A tyrosine on one of the target's strands marked the edge of this binding site, with a histidine and a glutamate close by and the face of a helix alongside them. The target was an ABC transporter ATP-binding protein from Bacillota, possibly a single domain of it, and the starting design was a 65-residue minibinder that met it with two helices.

Target sequence: MLSKAQVVKTRKAIERLYTHTCTVVIKQKVKKADHSTSFTETKLFENQPCRLSFSNVSVVNEISHASLKEQEVKLFISPEINIEEGSKIIVNHDGIESLFSKSGIPAVYPTHQEIKLDVFKDWA

Starting design: MSEEEKKEKTVATLRLLIGIIRGQIAAFPGLSEKDRRELEDLVASYKRLAKAVEDDIEEKRRRRQ

Structure prediction before any mutation:
Amino acid sequence: MLSKAQVVKTRKAIERLYTHTCTVVIKQKVKKADHSTSFTETKLFENQPCRLSFSNVSVVNEISHASLKEQEVKLFISPEINIEEGSKIIVNHDGIESLFSKSGIPAVYPTHQEIKLDVFKDWA
Amino acid sequence: MSEEEKKEKTVATLRLLIGIIRGQIAAFPGLSEKDRRELEDLVASYKRLAKAVEDDIEEKRRRRQ
């Protein structure tokens, strides 16, 4: 178990690894007087330091019993950045811009949070 | 210190910290299952972060060679 001093020191060290940036966008529905619906996009967080990670994981095919490799995308970011379900997550990583959505519940620790990402396809 | 050296130092710090936490798990037989799992999950998260940075360093070295 980490002491308070160890948490502070570890958090500062991890923050040096956050050389990518992310912008978190939500879509808000606006109903107009003429019965039409329109949408606005609102940036809740902009250019937040983060680390994007791609890894290969083995998945067992239950029908064939064969091992398959799938790519898993993780975001490491400050634990205070709250990313809501349905958000578009725009990550700039080494000059490349990629769009993601949040997958599942974040793992939150005193030193960081770790969020599984899916490729962003469409607004929910 | 170069950006690469800073990353390497941080990875080394994470790996040392992993060892300390594992030693704490082994030393406390009264640790609840919930608390043990939380510490193991934290260790796993540090390992994934360290691996991601190590891979990034290695990829950038290959590009320069």

All structures and outcomes here came from a structural model, so they are plausible predictions that no experiment has checked. Each variant was made from, and compared with, the best design at that point, called the baseline.

## Variant 1: positions 10 and 48

T10M in the binder's first helix and R48N in its second were together computed to be strongly unfavorable. Binder T10 had packed against target A13 and L17 and hydrogen-bonded to the A13 backbone, while R48 had formed a salt bridge with target E114. Methionine lacks the hydroxyl and asparagine the charge, so either change could have mattered. The model could not place the variant reliably.

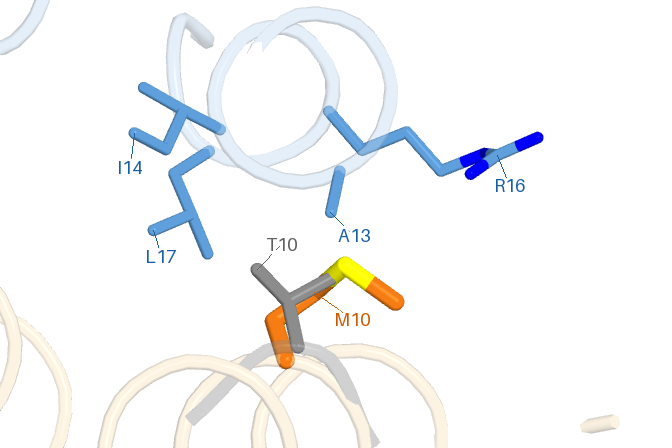
Binder T10M beside target A13, I14, R16 and L17, with the old side chain in gray, the new one in orange and target residues in blue. Throughout, dashed lines are the polar contacts of just the one model drawn; only those that persist from model to model count as bonds in the text.

## Variant 2: positions 7 and 46

With K7N and Y46F, the design ranked about level with the baseline. Asparagine kept the contact with target L17 and removed a positive charge near target R51. Phenylalanine still lay against target T10, I14 and H112 but could not hydrogen-bond to T111. The tyrosine hydroxyl therefore looked dispensable, unless the two changes offset each other. Neither was kept.

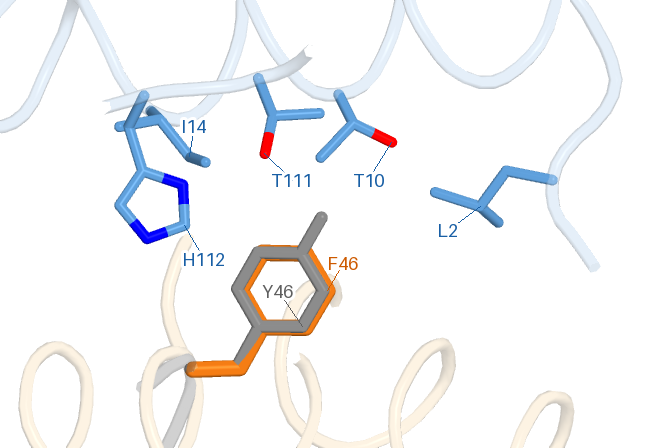
Binder Y46F among target L2, T10, I14, T111 and H112.

## Variant 3: positions 21, 48 and 60

The predicted effect of I21V, R48Q and K60R was strongly negative, and no dependable pose emerged. In the baseline, I21 rested on target L2, R48 paired with target E114, and K60 paired with target D94. Valine shortened a hydrophobic side chain and glutamine removed a charge, whereas arginine preserved one. This second setback involving R48 cast suspicion on the loss of its salt bridge, although that change was never tested alone.

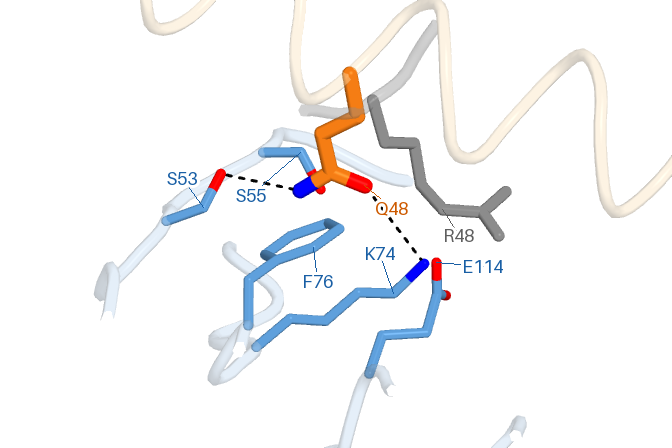
Binder R48Q near target S53, S55, K74, F76 and E114.

## Variant 4: positions 17, 39 and 45

Combining L17F, L39I and S45Y ranked far lower. Binder L17 had touched target L2 and T10, and L39 had touched target M1. S45 had sat against target Y109 while hydrogen-bonding to H112 and E114, a close polar fit that a tyrosine ring would probably disrupt. With three changes and no trustworthy pose, that explanation remained an inference.

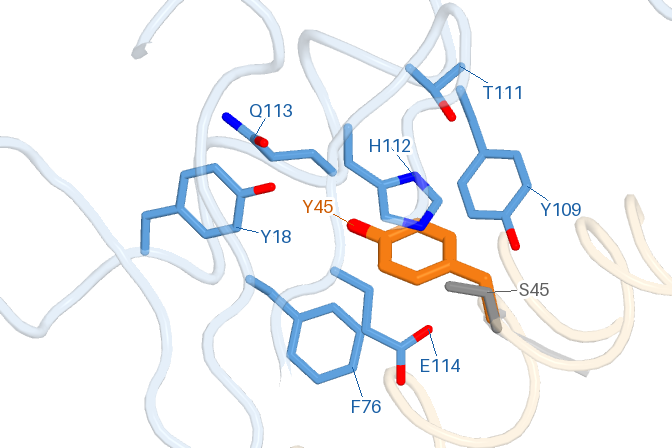
Binder S45Y, with the variant laid onto the earlier design's pose, near target Y18, F76, Y109, H112 and E114.

## Variant 5: positions 16 and 56

L16E with D56E was computed to be favorable, and the pair became the new baseline. Position 16, in the first helix, had no lasting contact with the target as either residue. In the second helix, the longer E56 kept the salt bridge to target R51 and no longer sat close to the like-charged target D94.

Reduced repulsion might have helped, but binder Y46 also lost its packing on target I14, and K60 lost its salt bridge to target D94. The contacts did not clearly account for the gain.

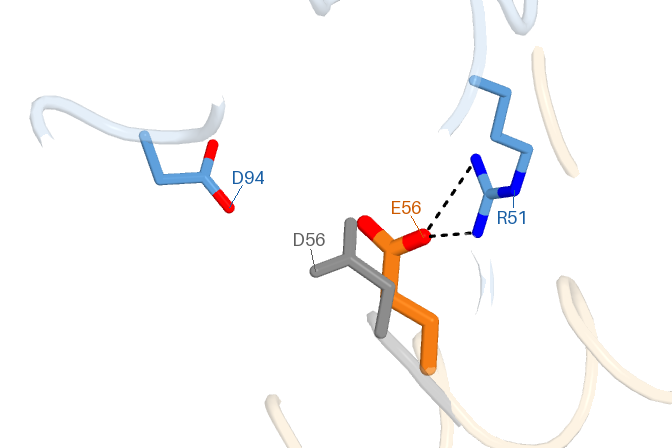
Binder D56E beside target R51 and D94.

## Variant 6: position 7

K7F ranked higher and was carried forward. The lysine, near the start of the first helix, had packed only on target L17, whereas the phenylalanine reached T19 and R51 as well. Asparagine had removed the same charge in variant 2 without an evident gain, so the broader packing of the ring was the likelier benefit. The gain came even though binder E56 moved back near target D94.

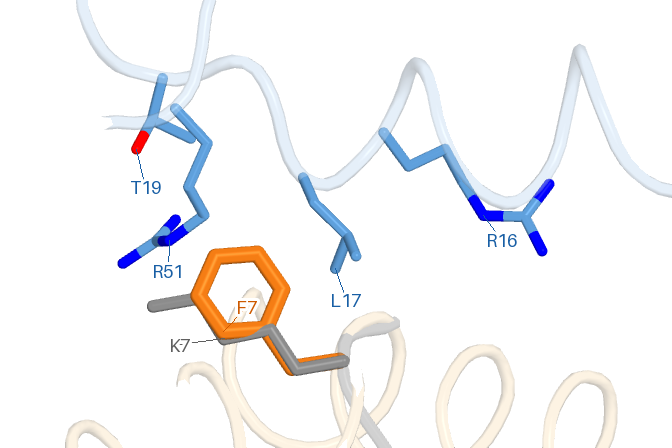
Binder K7F against target R16, L17, T19 and R51.

## Variant 7: positions 10 and 45

T10I and S45M had a large negative predicted effect, leaving the binder's placement uncertain. Both replaced a small hydroxyl-bearing residue with a larger hydrophobic one. Isoleucine could not reproduce the threonine's side-chain hydrogen bond to the target A13 backbone, nor methionine the serine's bonds to target H112 and E114. Each position had now appeared in two severe setbacks, always alongside other changes.

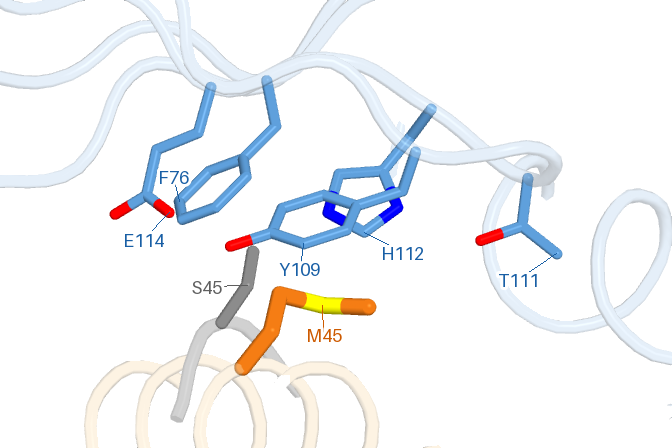
Binder S45M among target F76, Y109, T111, H112 and E114.

## Variant 8: position 42

On its own, L42Y was computed to be unfavorable. The leucine in the second helix had packed on target Y109, and the tyrosine added contacts with target L2 and P110. However, neighboring binder D41 lost its backbone hydrogen bond to Y109. The larger ring may have shifted the local fit, though the contacts did not establish that this caused the decline.

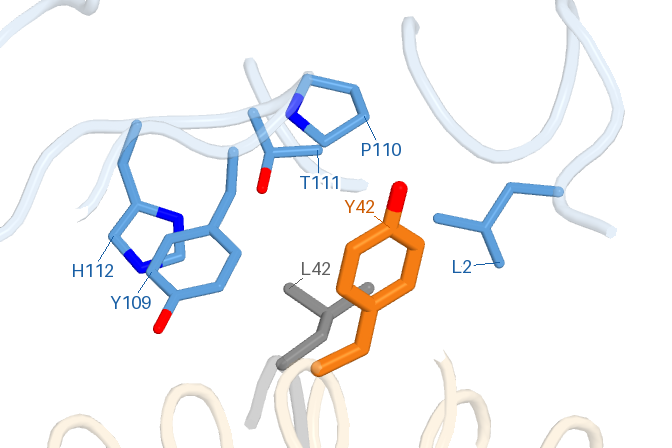
Binder L42Y near target L2, Y109, P110, T111 and H112.

## Variant 9: position 39

The single change L39F ranked lower. In this baseline the leucine only grazed M1, at the target's amino terminus, and the phenylalanine packed against it more fully. Contact with a chain end may be worth little, since termini are often mobile, but nothing in the contacts explained an actual loss.

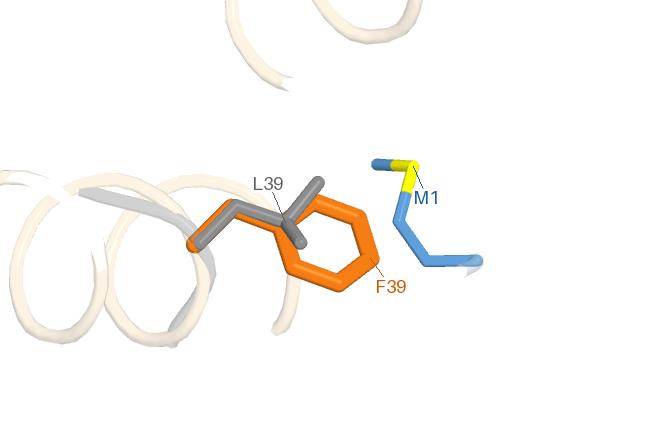
Binder L39F beside target M1.

## Variant 10: position 56

E56D, a return to the starting residue, had an essentially neutral predicted effect. Aspartate kept the salt bridge to target R51 and was not close to target D94. Either acid evidently served, which weakened the idea that the longer side chain had driven the gain in variant 5. The baseline retained E56.

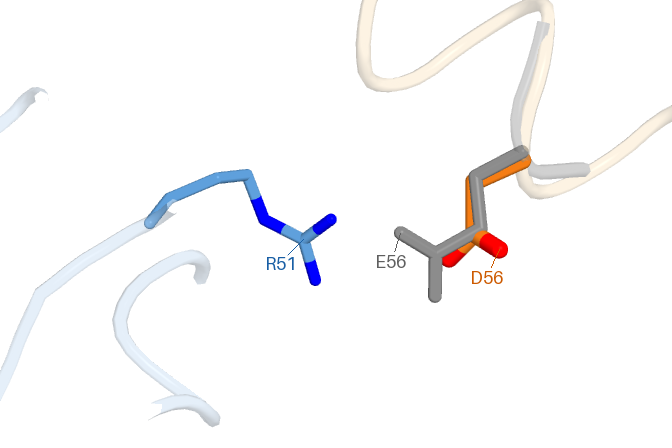
Binder E56D beside target R51.

## Variant 11: positions 41, 42 and 56

Together, D41N, L42I and E56V ranked about the same as the baseline and were not adopted. N41 kept the hydrogen bond to target Y109, as expected for a bond made through the binder's backbone, and I42 packed on Y109 as leucine had. V56 only brushed target R51, giving up both the salt bridge and the repulsion from target D94. Those two effects may have roughly cancelled.

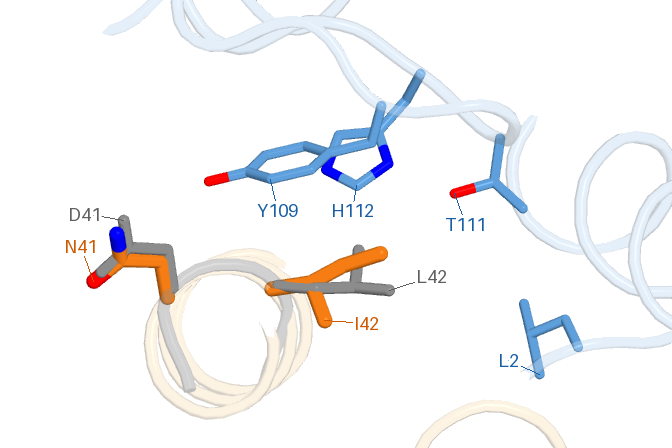
Binder L42I and D41N near target L2, Y109, T111 and H112.

## Variant 12: positions 13, 46 and 49

The predicted effect of T13D, Y46L and L49F was positive, and all three entered the baseline. Binder T13 had packed on target A13, while D13 made no persistent contact. L46 covered target T10, I14 and H112 as the tyrosine had, without the hydrogen bond to T111. F49 kept the leucine's contacts with target I14, L17 and F76 and extended them to Y18 and R51.

The first helix also adjusted. Binder T10 gained packing on target R16, V11 on target L17, and binder L17 traded target L2 for K9. Binder T10 and Q24 lost their hydrogen bonds to the backbones of target A13 and M1, respectively. Fuller occupation of the largely hydrophobic patch at position 49, perhaps eased by the smaller residue one turn away, was a plausible explanation, but no change was isolated.

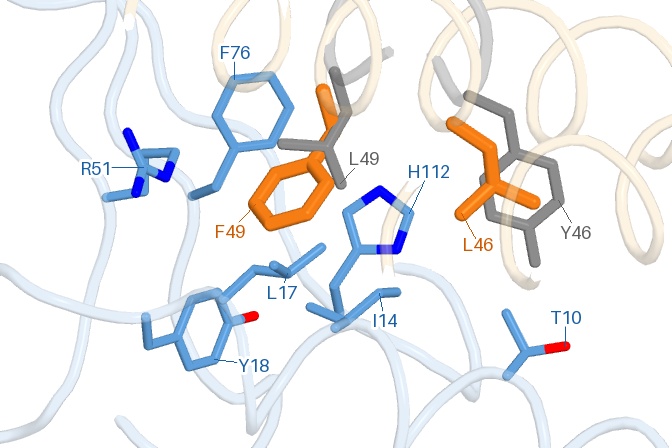
Binder L49F and Y46L against target T10, I14, L17, Y18, R51, F76 and H112.

## Variant 13: position 53

V53L alone ranked far lower. The valine, one turn beyond F49 in the second helix, had packed on target L17 and R51, and the leucine kept only L17. In the first helix, F7 lost target T19 and binder T10 lost target A13 and R16. Binder K6 and K9 came against R16 instead, with K9 bringing a like charge close to it. Such widespread movement from one extra carbon suggested a tight space in which leucine displaced the binder.

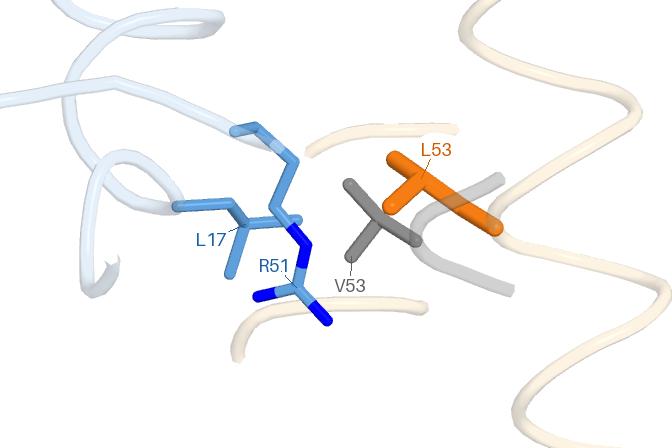
Binder V53L beside target L17 and R51.

## Variant 14: position 42

Made in the newer baseline, L42Y was computed to be roughly neutral and was not kept. Leucine had packed on target L2 and Y109, and tyrosine added P110, H112 and a hydrogen bond to T111. Binder F28 also reached target M1, but D41 again lost its backbone bond to target Y109, and L46 lost target I14.

The T111 bond, made by binder Y46 before variant 12, may have helped offset those losses. The difference from variant 8 showed that the same change could fare differently as its neighbors changed.

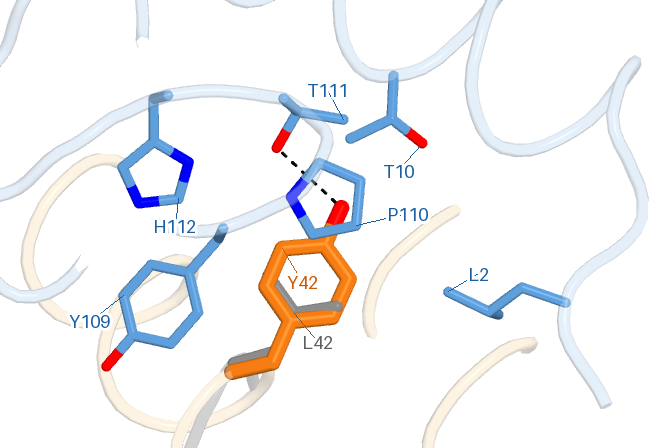
Binder L42Y among target L2, T10, Y109, P110, T111 and H112.

## Variant 15: positions 52 and 54

A52S and E54M left the ranking about where it was, and the baseline stood. Alanine had made only glancing contact with S53 on a target strand, and serine formed a hydrogen bond to it. Position 54 stayed clear of the target before and after. The new bond may simply have replaced one that the target serine could make with water.

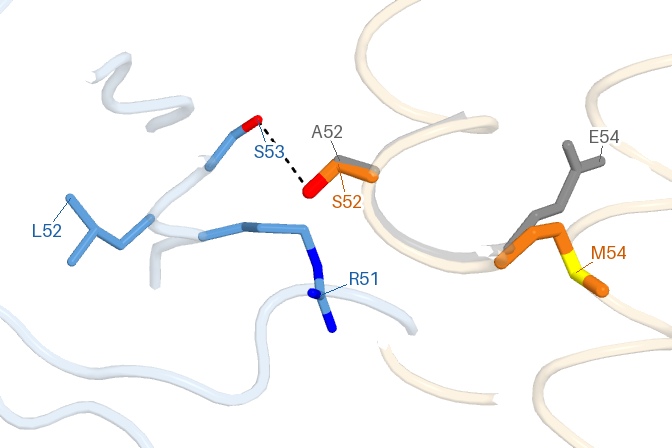
Binder A52S and E54M near target R51, L52 and S53.

## Variant 16: positions 34 and 41

K34E and D41E had little predicted effect and were set aside. The charge reversal at position 34 involved no regular target contact. E41 only skimmed target Y109, where D41 had made a backbone hydrogen bond. That bond thus appeared expendable, and its loss was probably not the whole explanation for variant 8.

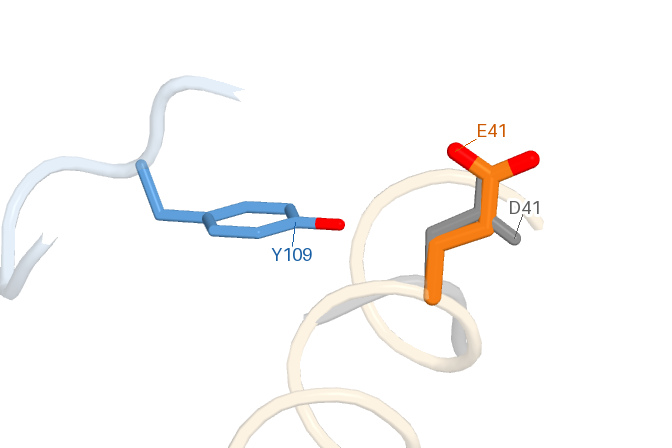
Binder D41E beside target Y109.

## Variant 17: positions 46, 49 and 56

L46R, F49V and E56R were computed to be highly unfavorable, and the binder adopted a different pose. R46 lay near the like-charged target K9 instead of packing on target T10, I14 and H112. V49 held none of the phenylalanine's contacts, and R56 made no stable contact where glutamate had paired with target R51. Charging one hydrophobic position, shrinking another and presenting arginine to arginine could each have destabilized the original pose.

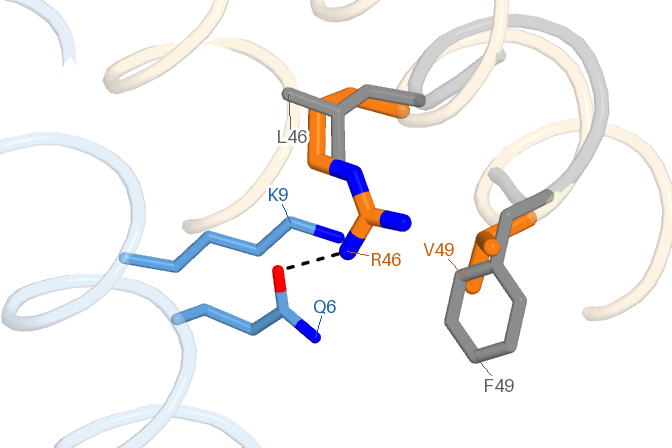
Binder L46R and F49V, with the old binder laid onto the new pose, near target Q6 and K9.

## Variant 18: position 17

With L17I, the design ranked about the same. Isoleucine packed on K9 and T10 of the target helix just as leucine had, suggesting that this spot accepted either shape of a medium aliphatic side chain. Leucine stayed in the baseline.

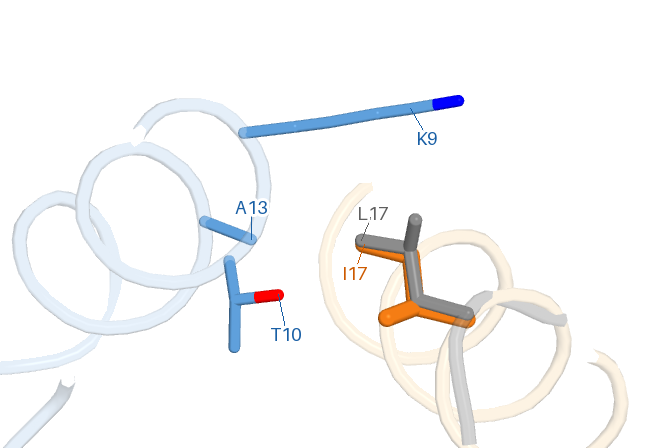
Binder L17I against target K9, T10 and A13.

## Variant 19: positions 14 and 41

For L14M with D41Y, the predicted effect was sharply negative. Binder L14 had packed on target I14, whereas methionine lost that contact and only brushed target L17. Y41 kept the backbone bond to target Y109 and added packing on it.

Elsewhere, binder T10 lost target R16, V11 lost target L17 and V53 lost target R51. F7 gained packing on R51, but K60 brought a like charge near it. Since position 41 had tolerated two other residues, disturbed packing at position 14 was the likelier cause, although the bulky tyrosine could not be cleared.

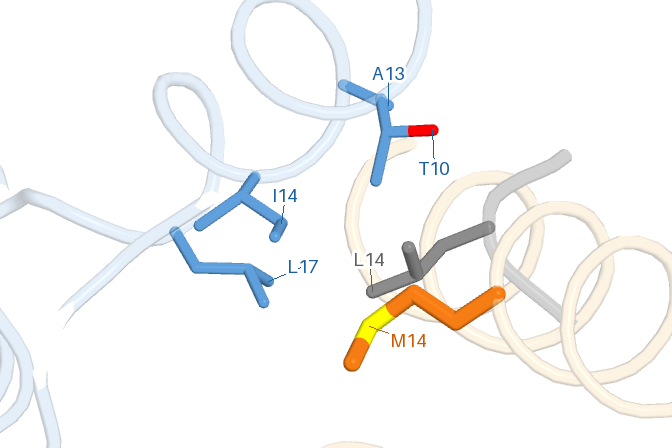
Binder L14M near target T10, A13, I14 and L17.

## The final design

The best design was the baseline established in variant 12, carrying K7F, T13D, L16E, Y46L, L49F and D56E. It ranked far higher than the starting design, and its interface was predicted with confidence.

Final design: MSEEEKFEKTVADLRELIGIIRGQIAAFPGLSEKDRRELEDLVASLKRFAKAVEDEIEEKRRRRQ

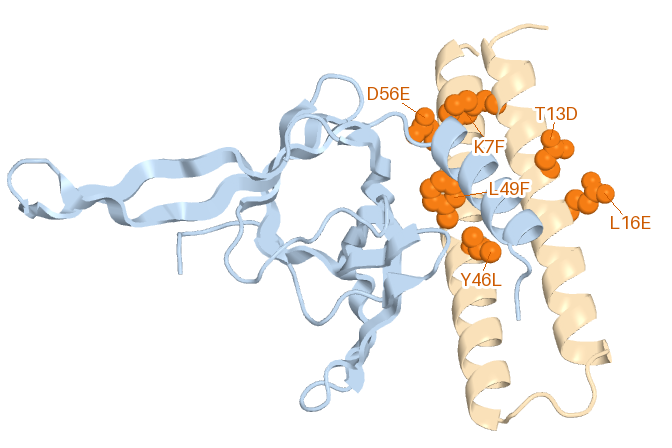
The whole final complex, with the target in pale blue, the binder in pale orange and the side chains that differ from the start as orange spheres.

## What the predictions favored

The predictions favored close hydrophobic packing on the target helix around T10, I14 and L17 and on nearby F76. Binder L14, L46 and F49 formed the center, supported by T10, V11, I21 and leucine or isoleucine at position 17. Phenylalanine at position 7, lying on target L17 and T19, was the only change shown to help by itself. Position 53 favored compact valine over leucine.

On the target's strands, the favored arrangement was a small S45 hydrogen-bonding to target H112 and E114, R48 pairing with E114, and leucine or isoleucine at position 42 against target Y109. Position 56 accepted either acid opposite target R51, and even valine in one combination. Positions 34, 41, 52 and 54 tolerated some variation.

The clearest changes to avoid were leucine at position 53 and phenylalanine at position 39, while tyrosine at position 42 was neutral at best. Evidence from combined changes also argued against enlarging T10 or S45, neutralizing R48, replacing L14 with methionine, shrinking F49, or putting arginine at position 46 or 56. Added contacts at the edge of the site brought little predicted benefit, and the favored designs kept the hydrophobic center snug with the serine and arginine beside it intact.